The target is the cobaltochelatase subunit CobS, or a portion of it: MIKVAALTRKGFIAGDISSVMSPRTVIHWAENSQIFKDVGYSFRVTFLNKCDDVEKNTIAEYYQRCFGEDLPESLINIQI

The starting binder is an antibody Fv: VH: QVQLQESGAEVMKPGASVKISCKATGYTFTDYDMEWVKQRPGHGLEWIGEIIVVVGKTYYNEKFKGKATFTADTSSNTAYMQLSSLTSEDSAVYYCARDRHVLDYWGQGTTLTVSS VL: DIELTQSPATLSVTPGDSVSLSCRASQSIESYLHWYQQKSHESPRLLIKYAKVLQSGIPSRFSGSGSGTDFTLSINSVETEDFGMYFCQQDYSTPITFGGGTKLEIK

Folding the sequences together gives this model.
Amino acid sequence: MIKVAALTRKGFIAGDISSVMSPRTVIHWAENSQIFKDVGYSFRVTFLNKCDDVEKNTIAEYYQRCFGEDLPESLINIQI
Amino acid sequence: QVQLQESGAEVMKPGASVKISCKATGYTFTDYDMEWVKQRPGHGLEWIGEIIVVVGKTYYNEKFKGKATFTADTSSNTAYMQLSSLTSEDSAVYYCARDRHVLDYWGQGTTLTVSS
Amino acid sequence: DIELTQSPATLSVTPGDSVSLSCRASQSIESYLHWYQQKSHESPRLLIKYAKVLQSGIPSRFSGSGSGTDFTLSINSVETEDFGMYFCQQDYSTPITFGGGTKLEIK
């Protein structure tokens, strides 16, 4: 989780994304992961869903790089 | 386009309960969190808490635990805050605000007056 | 709880002046500080996010700087529509907290 937050910070500084995971967000993600028993789903509902649509693939790639799993939105050309 | 429409002003007696609504339009309601903020003259802005709309998970400022209760109705795109056991200290303007990692859109505010 | 202290409490200026508003945190909040404007009888409006990033639709005369504990909102050439209250806010940690505000008023 901390590595994903660091990647969002780097992406924000580089101008690639407009959202950054705060310590508060990381704590919420960790708590929700325990409640829902699904780290990827909890990342989506805690952080990714609130990001700009055009940035979601980039942010989902940060998750995949750290956890080795795809998120539903990293697979989506299916959209909402 | 994004709009948060709160319910109208309320005048209540001490000991009563009130439920303030916040209807969201112009965005996907379940994608974002909803924050609640209290404003009194001379006391600034106080964060009451938040709800993760899609799952109904709530977080409360300890100062408001037991005072405020958040719910959301995804079929009507409306968030609710109930305030219980009202006292004169609860007289304030109450805002809902959309959390898109920052509080980017705010409701117009609901004025609550609690008087005996 | 992280306390945010804004100064000055009131700043009286003439349109066209340039001003700076201060926000100090009781501990490091890195760059997780946001600025809001609230005009009389209105709800707050987001101006600056993450200390330095201008929100979409906000005039470029607004800018933000700082990190850690010391933050500044700057307005270059104040316009008549800029008078009102300015609040800083942190979401580094729970609970979310706001500064006490700076009133920008016409001299």

The site spans several target helices and neighbouring loops. Target Arg24 and Lys50 face acidic heavy-chain residues, a hydrophobic patch of Ile35, Phe36, Tyr41 and Val45 meets CDR-H2, and Arg9, Phe12 and the stretch from Ser19 to Pro23 meet the light chain. Binder residues are labelled heavy or light and numbered sequentially along each chain. All structures and outcomes are computed, and none has been confirmed by experiment. Each design is built on and compared with the reference, the best design up to that point.

The first design combines heavy Asp99→Leu in CDR-H3 with light Tyr50→Gly in CDR-L2. The aspartate forms salt bridges with target Arg24 and Lys50, while the tyrosine rests against target Phe12, Ser19 and Val20 and hydrogen-bonds to the Val20 backbone. Carrying both, the binder is predicted to be greatly impaired in binding. No reliable pose emerges, and the lost charge pairing and lost aromatic surface may each contribute.

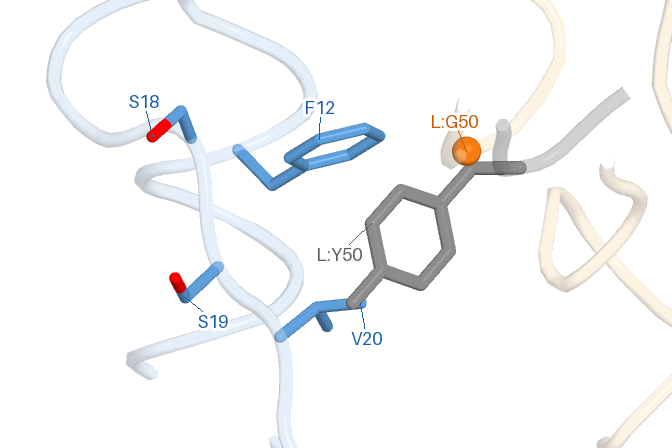
Light Tyr50→Gly beside target Phe12, Ser19 and Val20, with the old side chain gray, the new one orange and target residues blue. These views use one predicted model apiece and draw its polar contacts as dashes; the text goes by what most predictions agree on, which may be fewer bonds.

Heavy Val55→Ile enlarges a CDR-H2 residue lying against target Phe36 and Tyr41. The variant seems, in the prediction, to bind about as strongly as the reference. Isoleucine also reaches target Val45, so the patch appears to accept the extra carbon without rewarding it.

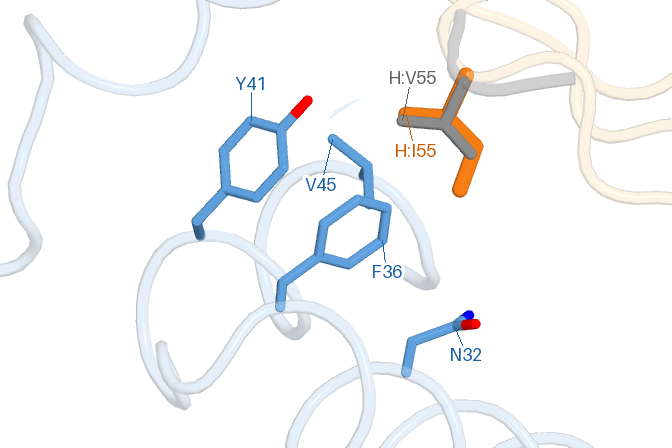
Heavy Val55→Ile with target Phe36, Tyr41 and Val45.

Heavy Arg100→Tyr replaces the CDR-H3 residue that pairs with target Asp52. When it is introduced, the modelled complex is weaker. The binder cannot be placed with confidence, but a bulky, neutral ring is plausibly a poor partner for this acidic loop residue.

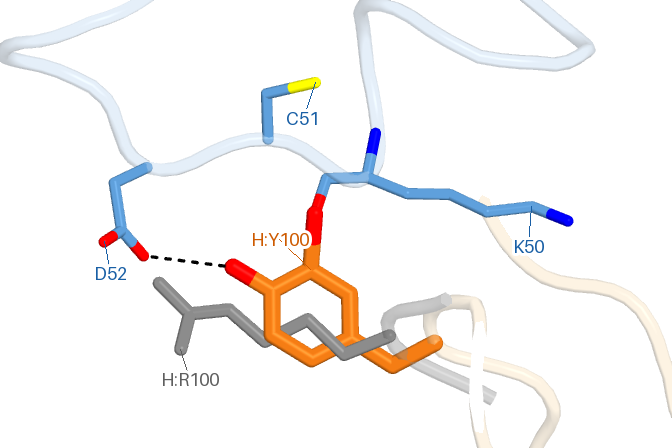
Heavy Arg100→Tyr with target Lys50, Cys51 and Asp52.

In CDR-H2, heavy Lys57→Arg changes a side chain that leans on target Ile35. With arginine, the binder shows improved predicted binding. It keeps that contact and adds a salt bridge with target Glu31 and a hydrogen bond to Asn32, probably because the broad guanidinium group offers more reach and more donors. This design becomes the reference.

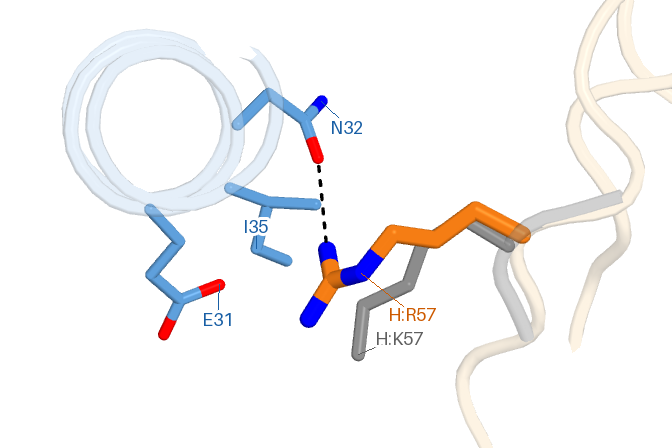
Heavy Lys57→Arg with target Glu31, Asn32 and Ile35.

Heavy Arg100→His is paired with light Thr94→Asp in CDR-L3. The arginine bridges to target Asp52, and the threonine only grazes target Arg24 and His28. The variant is expected to bind more strongly than the reference. Histidine hydrogen-bonds to target Asp52 and the Lys50 backbone, while aspartate forms a salt bridge with Arg24 and a hydrogen bond to His28. Heavy Asp31 also gains a salt bridge with target Lys56. Either replacement could account for the gain, and both are carried forward.

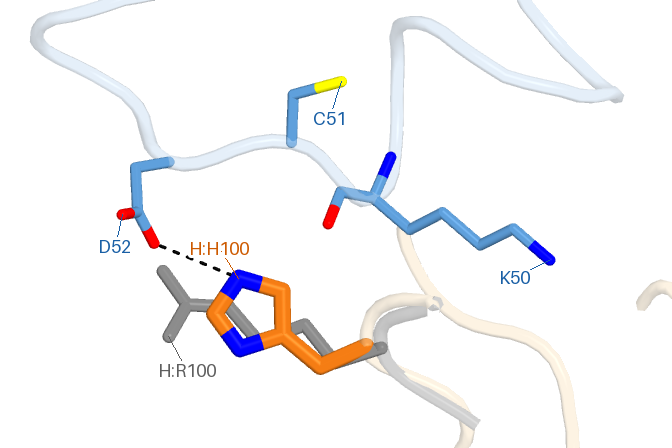
Heavy Arg100→His with target Lys50, Cys51 and Asp52.

The next design combines heavy Tyr32→His in CDR-H1 with heavy His101→Asn in CDR-H3. The tyrosine lies against target Lys50, and the histidine contacts target Ser19, Phe47, Lys50 and Cys51, hydrogen-bonding to the Phe47 backbone. With both introduced, the computed complex is essentially no different. The new histidine still meets Lys50, and asparagine hydrogen-bonds to Ser19 instead of Phe47, which may compensate. The reference is unchanged.

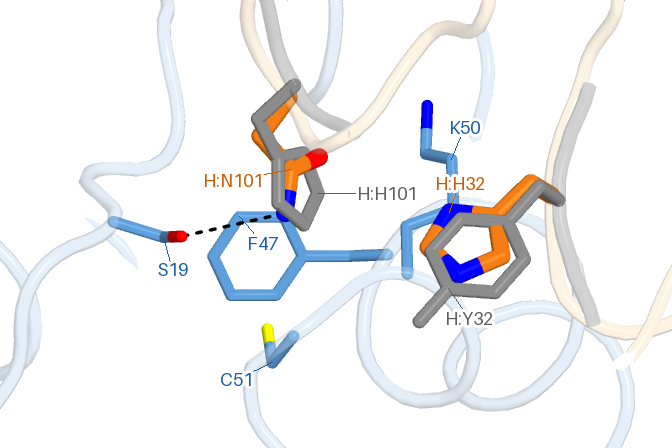
Heavy His101→Asn and heavy Tyr32→His with target Ser19, Phe47, Lys50 and Cys51.

Light Tyr50→Val and light Asp94→Tyr alter separate loops. The tyrosine covers target Phe12 and Ser19 and bonds to the Val20 backbone, while the aspartate engages target Arg24 and His28. Carrying this pair, the binder is severely impaired in predicted binding. No trustworthy pose is available to apportion the loss, although valine lacks the ring and hydroxyl of tyrosine, and tyrosine lacks the charge of aspartate.

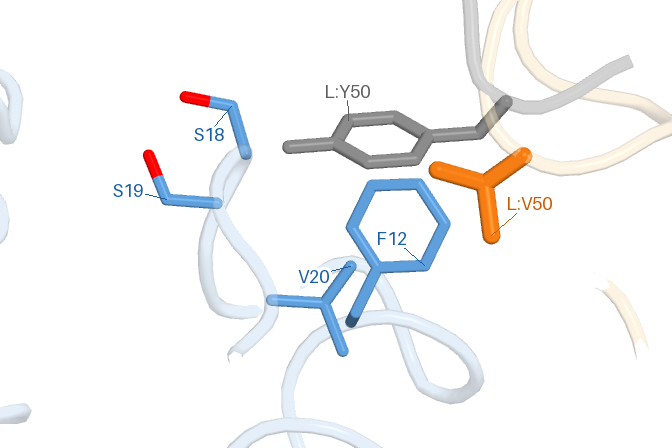
Light Tyr50→Val with target Phe12, Ser19 and Val20.

Heavy Val54→Tyr in CDR-H2 and light Val53→Trp in CDR-L2 replace valines that touch, respectively, target Val45 and Ile76, and target Phe12. The variant is predicted to bind about as strongly as the reference. Tyrosine settles against target Tyr41 and Val45, and tryptophan stays on Phe12, while heavy Arg57 loses its salt bridge with target Glu31. Both positions seem to have room for a ring, but the pair brings no net benefit.

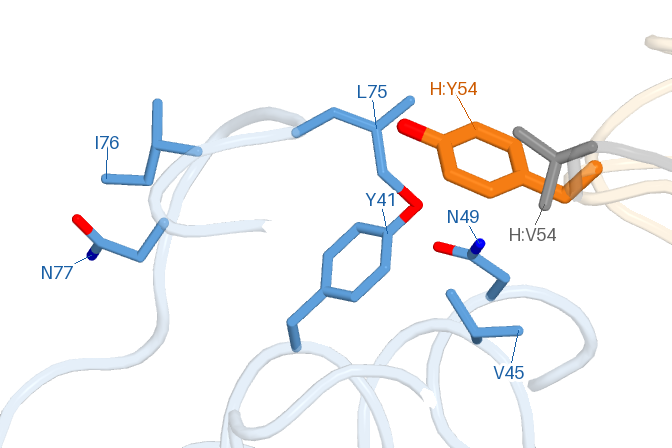
Heavy Val54→Tyr with target Tyr41, Val45 and Ile76.

Within CDR-L3, light Tyr92→Leu accompanies light Asp94→Tyr. Light Tyr92 lies on target Pro23 and shares a backbone hydrogen bond with target Arg24, the residue whose charge light Asp94 complements. When both are introduced, the modelled complex is much weaker. Leucine keeps the proline contact but loses the backbone bond. The new tyrosine still touches Arg24 and hydrogen-bonds to target His28, but cannot form the salt bridge, a likely part of the cost. Heavy-chain contacts also rearrange.

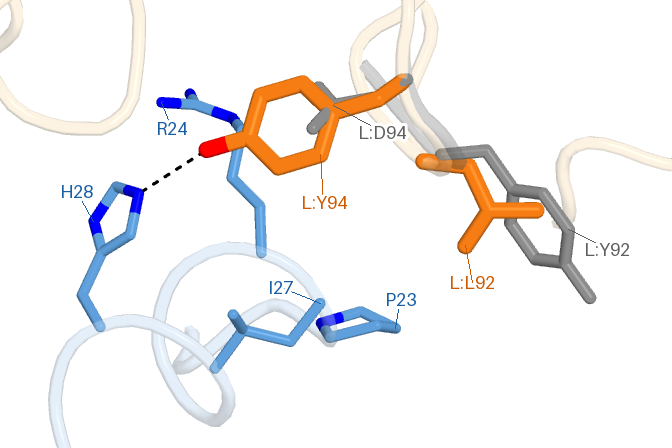
Light Asp94→Tyr and light Tyr92→Leu with target Pro23, Arg24 and His28, the old binder laid onto the new pose.

Heavy Asp33→Ser in CDR-H1 is combined with light Ser31→Asp in CDR-L1. The aspartate forms a salt bridge with target Lys50, whereas the serine has no persistent target contact. With these replacements, predicted binding improves on the reference. The new serine hydrogen-bonds to Lys50, which gains a salt bridge with heavy Glu50, and the new aspartate pairs with target Arg9. The lysine thus appears to remain satisfied while another basic residue is engaged, though the two effects cannot be separated. This design becomes the reference.

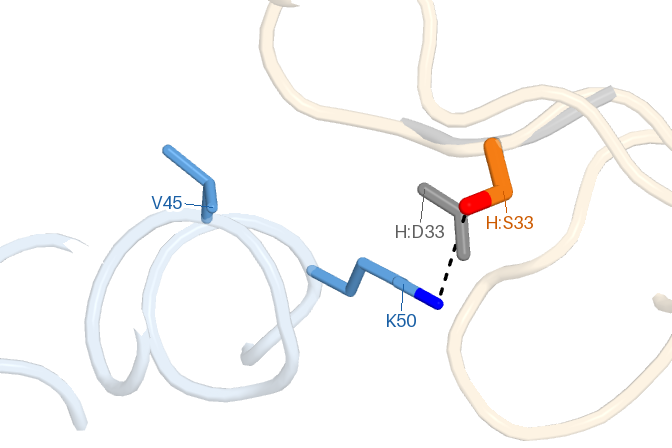
Heavy Asp33→Ser with target Val45 and Lys50.

Heavy His101→Phe and light Asp94→Ser replace the histidine bonded to the target Phe47 backbone and the aspartate paired with target Arg24. The variant is expected to bind less strongly than the reference. Phenylalanine keeps the same neighbours without the hydrogen bond, and serine offers Arg24 a hydrogen bond but no charge. Heavy Ser33 and Glu50 also lose their bonds to target Lys50. The loss of polar pairing is a plausible cause, though neither replacement is isolated.

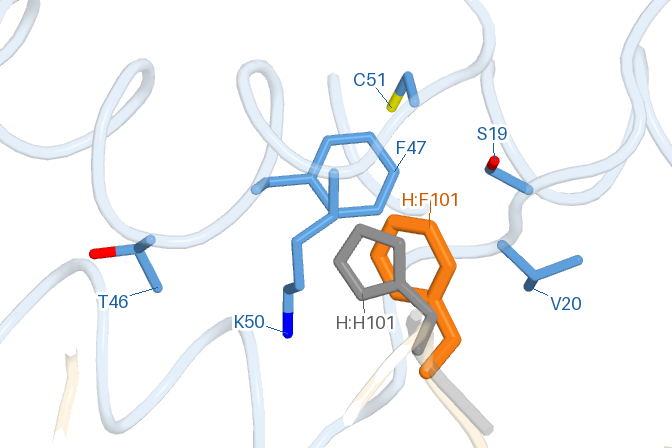
Heavy His101→Phe with target Ser19, Phe47, Lys50 and Cys51.

Light Ser93→Leu changes a CDR-L3 residue that just brushes target Arg24. With leucine in place, the computed complex is about as tight as before. The side chain only skims target Pro23, Arg24 and Ile27, and probably buries too little surface to matter.

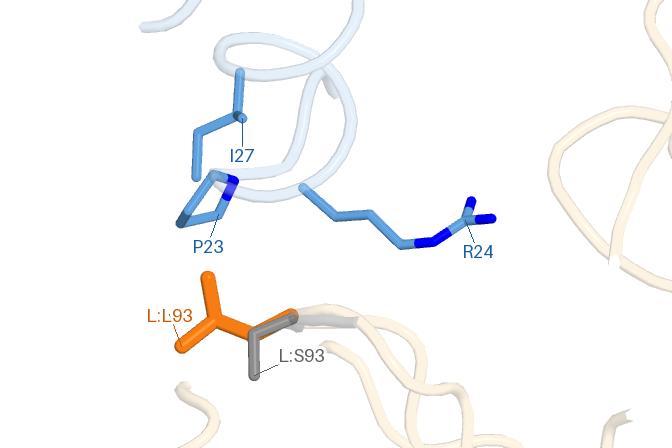
Light Ser93→Leu with target Pro23, Arg24 and Ile27.

Heavy Tyr32→Asn and light Tyr92→Glu remove rings lying against target Lys50 and Pro23, respectively. Carrying both, the binder is largely unchanged in predicted binding. Asparagine scarcely reaches the lysine, but glutamate preserves the proline contact and the backbone hydrogen bond with target Arg24. Neither ring seems essential, although a salt bridge gained between light Glu30 and target Arg9 could mask a cost.

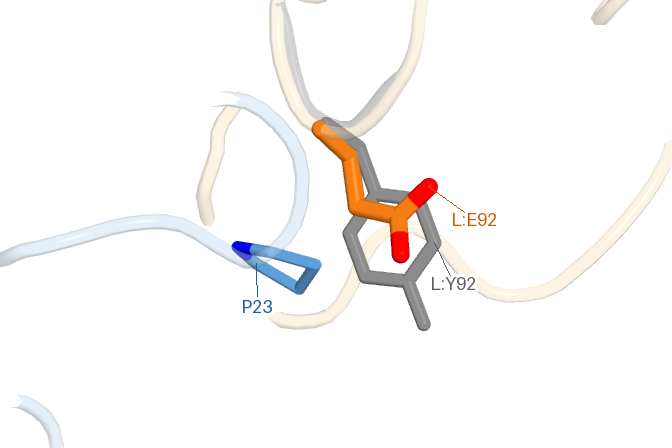
Light Tyr92→Glu with target Pro23.

Heavy Tyr59→Leu in CDR-H2 comes with heavy His100→Asp. The tyrosine rests on target His28 and hydrogen-bonds to Asn32, and the histidine bonds to target Asp52 and the Lys50 backbone. The variant seems, by prediction, to bind less strongly than the reference. Leucine keeps only the His28 contact, and aspartate hardly meets the target. The lost hydrogen bonds may be responsible, as may repulsion from target Asp52.

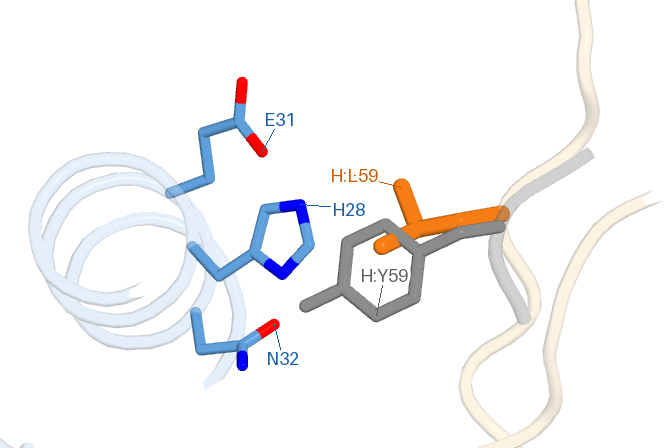
Heavy Tyr59→Leu with target His28, Glu31 and Asn32.

Light Asp94→Leu, made alone, replaces the carboxylate that engages target Arg24 and His28. When it is introduced, the predicted complex is far weaker. Leucine touches both residues but forms neither the salt bridge nor the hydrogen bond, and heavy Asp99 pairing with Arg24 does not make up the loss. Since threonine, tyrosine and serine at this position also lack the salt bridge, and each appears in a design ranked below its aspartate counterpart, the charge is probably what counts.

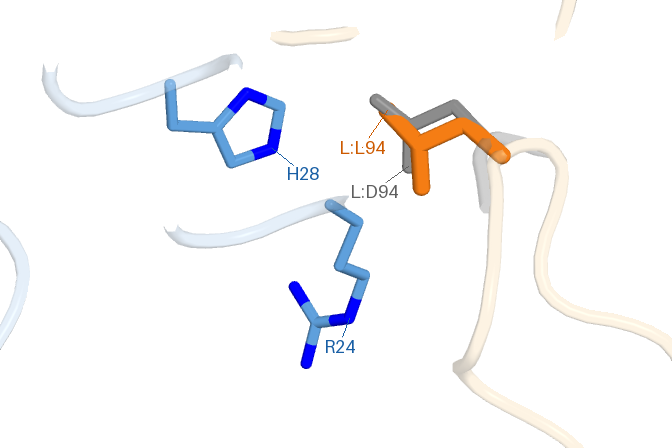
Light Asp94→Leu with target Arg24 and His28.

Heavy Tyr32→Leu and heavy His100→Trp replace the tyrosine beside target Lys50 and the histidine bonded to target Asp52 and the Lys50 backbone. With this pair, the binder is impaired in modelled binding. Leucine still meets the lysine, and tryptophan keeps the backbone bond but loses the one to Asp52. Heavy Asp31 also parts from target Asn49 and Lys56. Given the tolerance seen at heavy position 32 and the earlier result with tyrosine at heavy position 100, tryptophan is the likelier cause, though it is not tested alone.

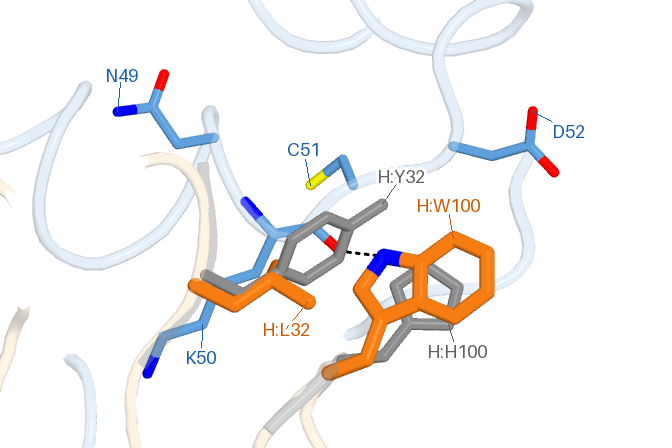
Heavy His100→Trp and heavy Tyr32→Leu with target Asn49, Lys50, Cys51 and Asp52.

The best design overall carries heavy Asp33→Ser, Lys57→Arg and Arg100→His, with light Ser31→Asp and Thr94→Asp. It is predicted to bind far better than the starting antibody, with moderate confidence in the modelled interface.

Its sequences are: VH: QVQLQESGAEVMKPGASVKISCKATGYTFTDYSMEWVKQRPGHGLEWIGEIIVVVGRTYYNEKFKGKATFTADTSSNTAYMQLSSLTSEDSAVYYCARDHHVLDYWGQGTTLTVSS VL: DIELTQSPATLSVTPGDSVSLSCRASQSIEDYLHWYQQKSHESPRLLIKYAKVLQSGIPSRFSGSGSGTDFTLSINSVETEDFGMYFCQQDYSDPITFGGGTKLEIK

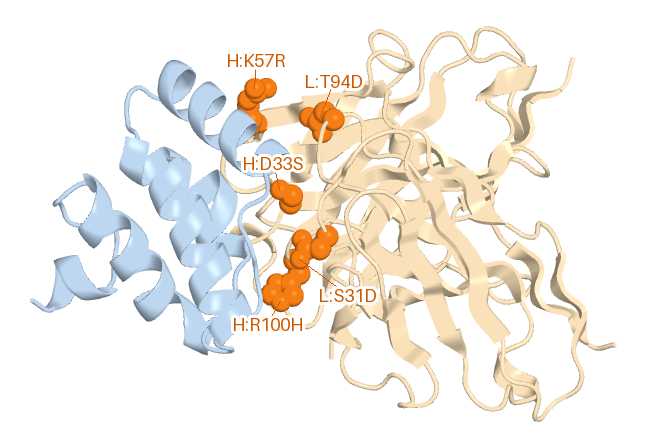
The final complex, with the target pale blue, the binder pale orange and the side chains that differ from the start as orange spheres.

For this target, the predictions chiefly favor well-placed charges and hydrogen bonds. The clearest cases are aspartate at light 94, facing target Arg24 and His28, and arginine at heavy 57, facing target Glu31 and Asn32. On evidence from paired replacements, they also favor aspartate at light 31 for target Arg9, serine at heavy 33 alongside heavy Glu50 and Asp99 for target Lys50, and histidine at heavy 100 for target Asp52. Tyrosines at light 50 and heavy 59, which combine packing with hydrogen bonding, appear worth keeping, as does a polar residue at heavy 101.

Heavy 54 and 55 and light 53 supply hydrophobic contacts, but extra bulk there brings no predicted gain, and heavy 32 and light 92 and 93 tolerate some variation. The predictions argue against an uncharged residue at light 94 and, less firmly, against a large aromatic or acidic residue at heavy 100, a small residue at light 50, or a hydrophobic one at heavy 99.